Side-chain preferences of a minibinder against indole-3-glycerol phosphate synthase

A phenylalanine on a loop of bacterial indole-3-glycerol phosphate synthase stood out as the aromatic residue in a largely polar site, which also took in a lysine-rich helix and a second loop. All effects on binding described here were predicted by computation, as were the structures, and none was measured.

The target sequence: MILEKIVSLKRKKVEIEKSIISIENLQKRIRDLDTRDFKGAIGKNKKLNIIGEVKKASPSKGVIREDFDPISIGRIYEKNQINAISVLTEENFFLGKDEYLSLIKKETKIPILRKDFIIDSYQIYQSKELGADAILLIGALLTKRELIEFQKIAKDINLQCLVEVHNLEELGKVLETGTEIIGINNRNLKTFEVTIETTEKLIGYIPKDKVVISESGISNRKDMEYLKSIGLDGVLIGESFMKSKSIENKIKELRGE

The starting binder, 63 residues long: SKRLSRLLRDYLEEMKAFFDVEIAELEKNPKGNENNLRVFRDRSREFATALARLSKIEAADAQ

The binder's first helix lay along the target helix and reached that phenylalanine, F93, and its neighbor N92. From the second helix, binder R38 formed a salt bridge with target E66. Each round mutated the template, meaning the best design so far.

Round 1 introduced Y11K, and the predicted effect was unfavorable for binding. In the first helix, binder Y11 had rested against target K12, K13 and I16. The variant could not be placed reliably, so repulsion between the new lysine and those of the target was only a plausible explanation.

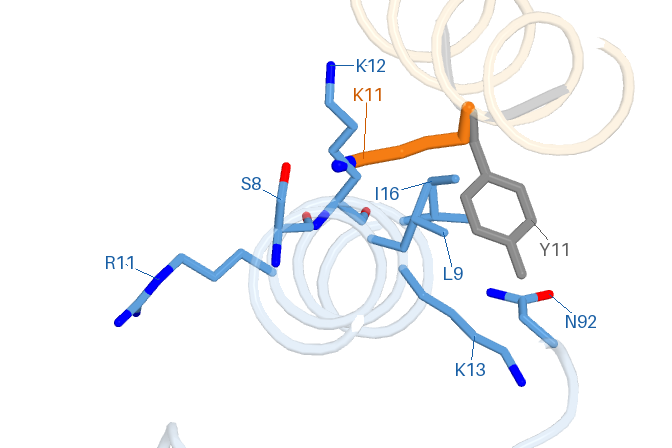
Y11K laid onto the earlier pose near target K12, K13 and I16, with the old side chain gray, the new one orange and target residues blue. The close-ups each come from a single predicted structure, whose polar contacts are dashed; only those that persist from model to model count as bonds in the text.

As for N36D in round 2, the binder ended up binding about as well as before in the model. This second-helix asparagine had grazed target G62 and V63. Aspartate hydrogen-bonded to the V63 backbone without evident benefit and was not kept.

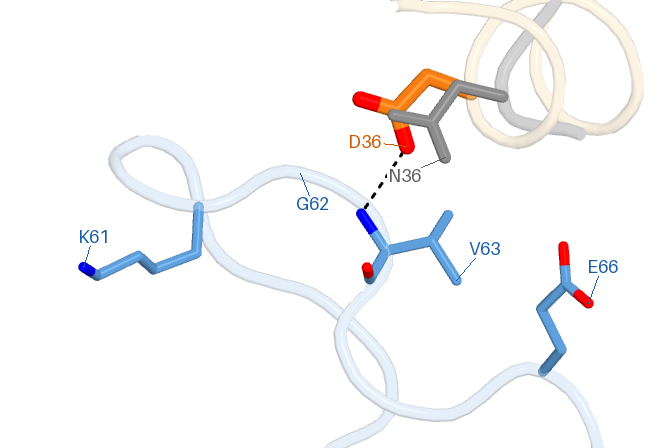
N36D beside target K61, G62, V63 and E66.

R43N, in round 3, was expected to leave affinity intact. The arginine, also in the second helix, had only brushed target E91 and N92, and asparagine touched L95 just as lightly. The template stayed as it was.

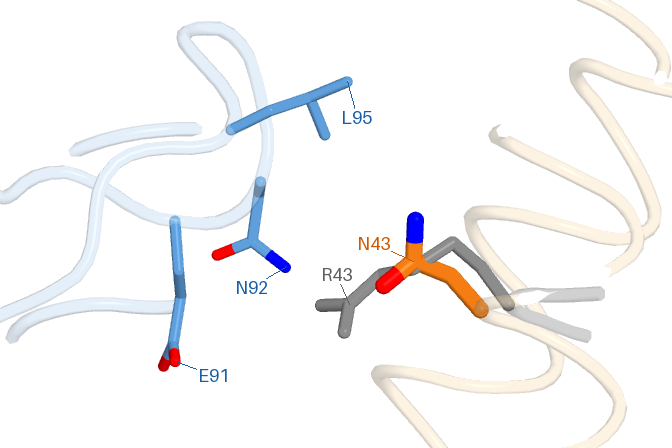
R43N near target E91, N92 and L95.

Round 4 set N36R against the template, and predicted binding was far stronger. Where asparagine had skimmed the loop, arginine hydrogen-bonded to the backbone of target P59 and lay against S60 and K61. Binder N35 gained a hydrogen bond to the target K61 backbone, while binder Y11 and F18 reached target L9 and I2, respectively. The long hydrogen-bond donor apparently helped seat both helices, and N36R was carried forward.

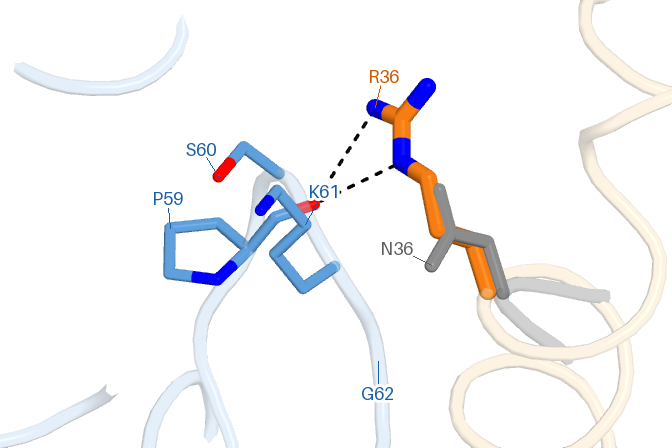
N36R with target P59, S60, K61 and G62, the old binder laid onto the new pose.

What Y11S did in round 5 was lower predicted affinity sharply. The tyrosine had covered target L9, K12, K13 and I16 and hydrogen-bonded to N92, whereas serine scarcely reached K12 and I16. Binder D10, E14 and M15 lost contacts too, despite gains at F18 and E22. With lysine also disfavored, the broad ring seemed to matter, and Y11 stayed.

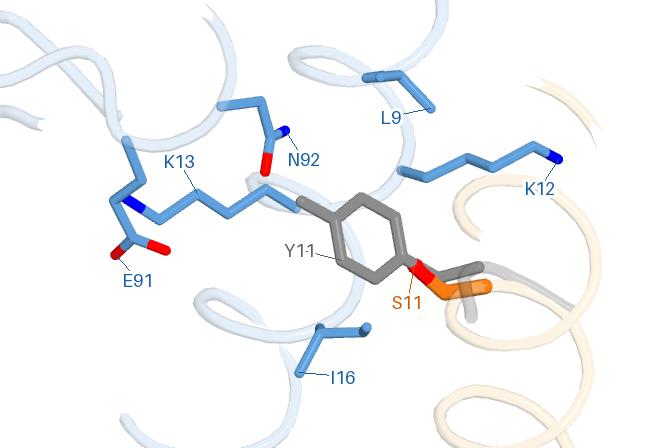
Y11S among target L9, K12, K13, I16 and N92.

Round 6 brought R36S, with an unfavorable computed effect on binding. Serine hydrogen-bonded to the target V63 backbone but gave up arginine's hold on P59 through K61, and binder F19 lost target F93. As with aspartate, a short side chain bonded to V63 appeared no substitute for arginine, which was retained.

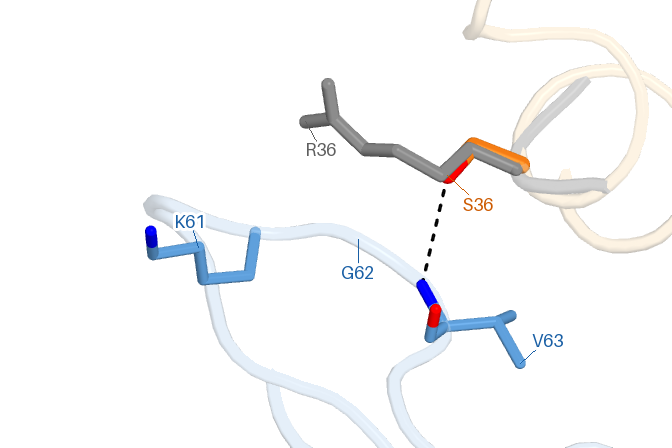
R36S with target K61, G62 and V63, the old binder laid onto the new pose.

With F19D in round 7, the binder ended up with far worse predicted binding. The first-helix phenylalanine had nestled against target N92 and F93, while aspartate found no lasting partner. Binder R36 also lost its loop contacts, although R3 and L7 gained some on the target helix. The ring probably steadied the whole pose, and it remained.

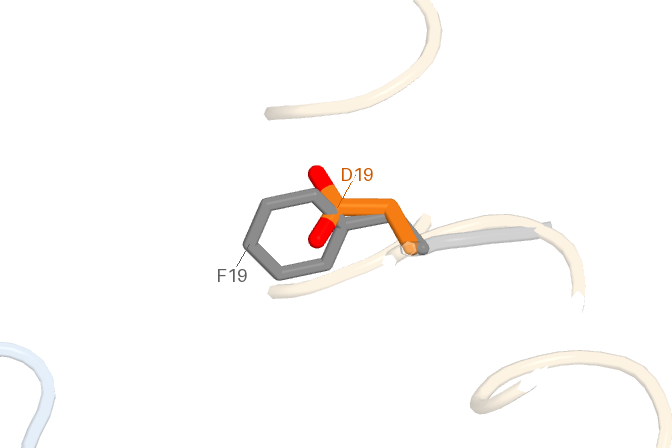
F19D, the old binder laid onto the new pose, with no target residue close enough to draw.

L4R, in round 8, was expected to leave affinity much the same. Near the binder's N-terminus, leucine had lightly touched target I16, S19 and I20. Arginine hydrogen-bonded to the S19 backbone and side chain and leaned on I20, but the salt bridge from binder D10 to target K12 disappeared, perhaps cancelling the gain. The mutation was not adopted.

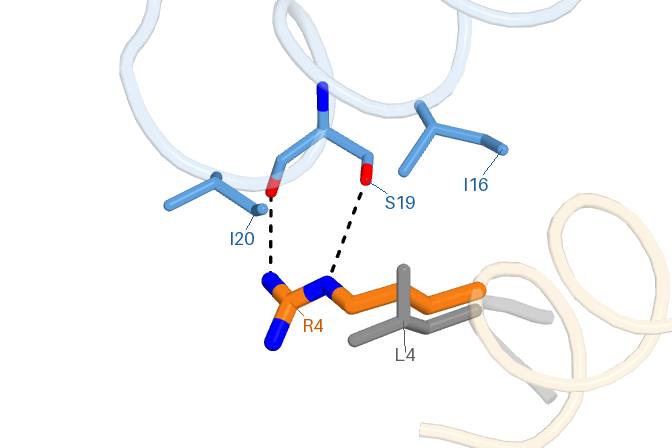
L4R beside target I16, S19 and I20.

Against the template, R43T in round 9 was modelled as binding more weakly. By now binder R43 lay against target N92 and hydrogen-bonded to it, whereas threonine only grazed N92 and L95. Losing that bond may have been the cost, and R43 stayed.

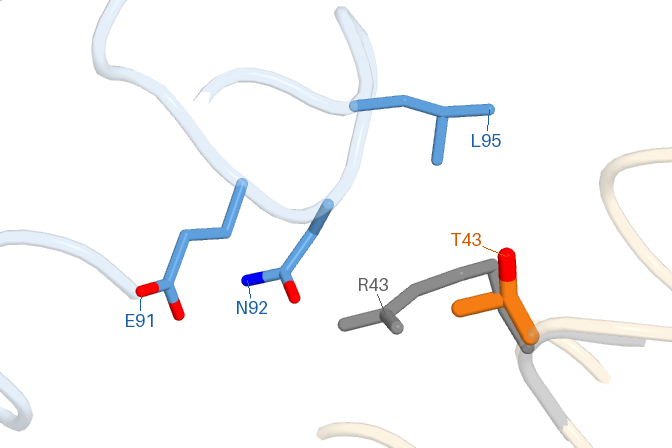
R43T near target E91, N92 and L95.

In round 10, R36Y lowered predicted affinity greatly. Tyrosine hydrogen-bonded to the target S58 backbone and touched P59 and G62, replacing arginine's bond to P59 and contact with S60 and K61. Binder D10, Y11 and F19 all lost contacts, suggesting that the rigid ring met the loop at the first helix's expense. The template kept arginine.

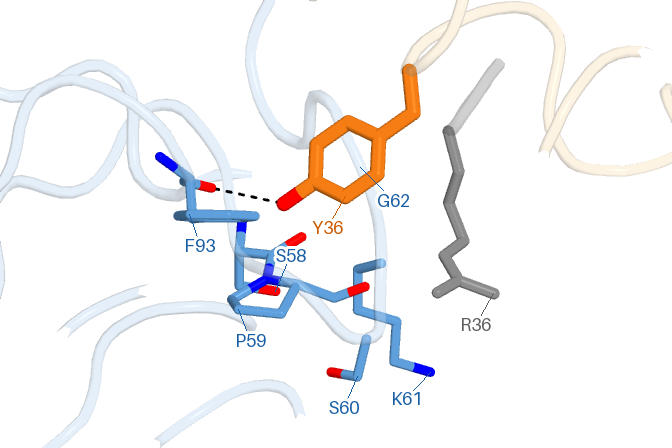
R36Y beside target S58 through G62 and F93.

Round 11 introduced F18A, and the predicted effect was favorable for binding. The first-helix phenylalanine had contacted target I2, K5 and F93, and alanine kept only K5. However, binder V21 now reached target K5, and binder E22 reached I2 and K5. Removing bulk may have let this stretch settle closer, outweighing contacts lost at binder D10 and R43. F18A joined the template.

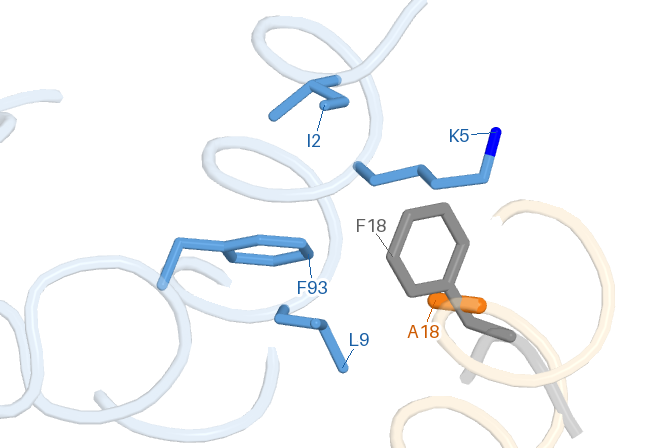
F18A among target I2, K5, L9 and F93.

As for L8F in round 12, computed binding ended up about where it had been. This first-helix leucine had rested on target I16, which the larger ring hardly touched. The extra hydrophobic surface seemed to go unused, and L8 remained.

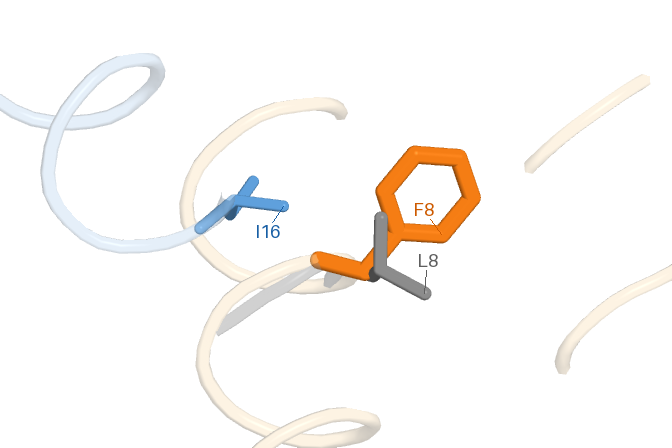
L8F next to target I16.

L7I, in round 13, was expected to lower affinity. Both side chains sat against target I16, so the local contacts did not explain the result, although the distant binder R43 lost a hydrogen bond to the target E91 backbone. Leucine was kept.

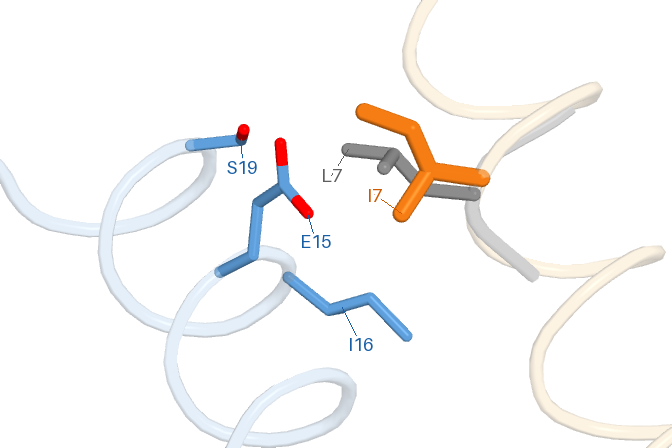
L7I near target E15, I16 and S19.

Round 14 compared M15G with the template, and modelled binding was far stronger. In the first helix, methionine had pressed against target L9 and N92, while glycine only brushed L9. Binder L7 gained target E15, but binder V39 and R43 lost contacts. These changes did not account for so large a gain, and glycine usually destabilizes helices, though relief of crowding was one possibility. M15G was carried forward.

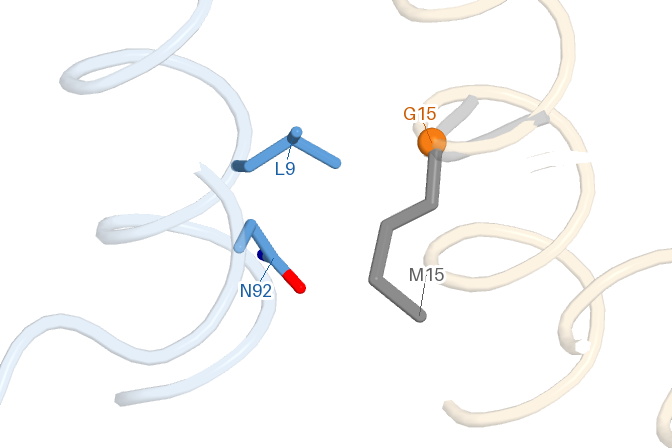
M15G with target L9 and N92.

What R43N did on this template, in round 15, was keep predicted affinity about unchanged. Arginine's hydrogen bond to target N92 gave way to one from asparagine to the N92 backbone. Preserving that link might explain why asparagine was tolerated where threonine was not. The template retained R43.

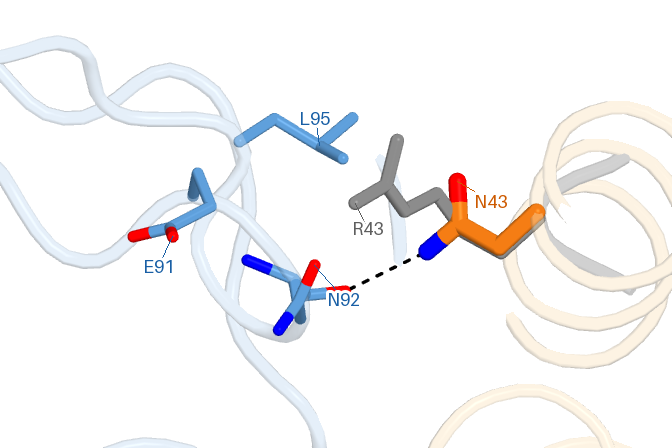
R43N beside target E91, N92 and L95.

Round 16 brought V21Y, whose computed effect was neutral for binding. Valine and tyrosine both lay against target K5 from the first helix, and the ring found no additional partner. V21 stayed.

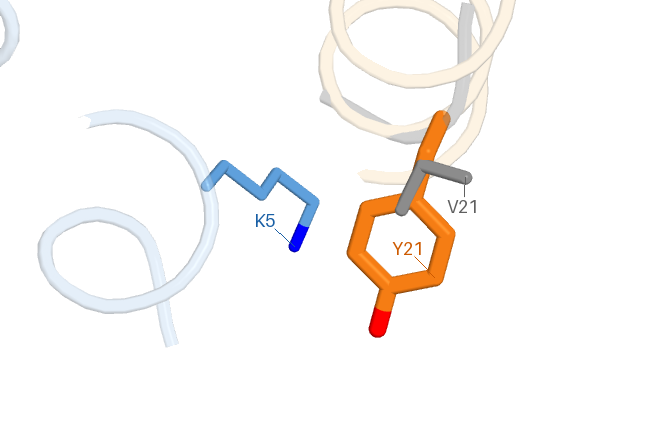
V21Y next to target K5.

With L4V in round 17, the binder was predicted to bind about as well as before. Leucine had skimmed target I16 and S19, and valine skimmed only S19. Binder L8 lost its contact with target I16 at no apparent cost, and the template was unchanged.

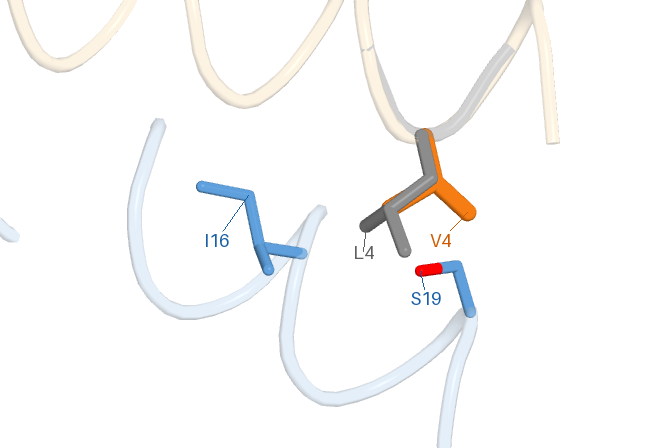
L4V near target I16 and S19.

The best design overall combined M15G, F18A and N36R. It ranked far above the start in predicted binding, and its interface was modelled with confidence.

Its sequence: SKRLSRLLRDYLEEGKAAFDVEIAELEKNPKGNENRLRVFRDRSREFATALARLSKIEAADAQ

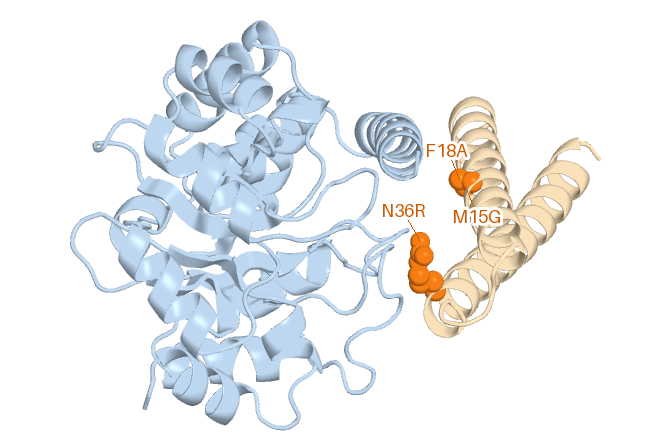
The whole final complex, with the target pale blue, the binder pale orange and the mutations M15G, F18A and N36R as orange spheres.

The predictions favored a binder anchored at positions 11, 19 and 36. Position 11 called for tyrosine, spread across target L9, K12, K13 and I16, and position 19 for a hydrophobic ring against target N92 and F93. At position 36, arginine reaching the target P59 backbone outranked every alternative tried. A hydrogen bond from binder position 43 to target N92 appeared useful, whether from arginine or asparagine. Binder E14, E22 and R38 formed salt bridges with target K12, K5 and E66, respectively, although no mutation tested them.

The predictions also favored small residues facing the target helix, glycine at binder position 15 and alanine at 18, and were indifferent to the mutations tried at 4, 8 and 21. They argued against lysine or serine at 11, aspartate at 19, short or aromatic side chains at 36, and the beta-branched isoleucine at 7 and threonine at 43.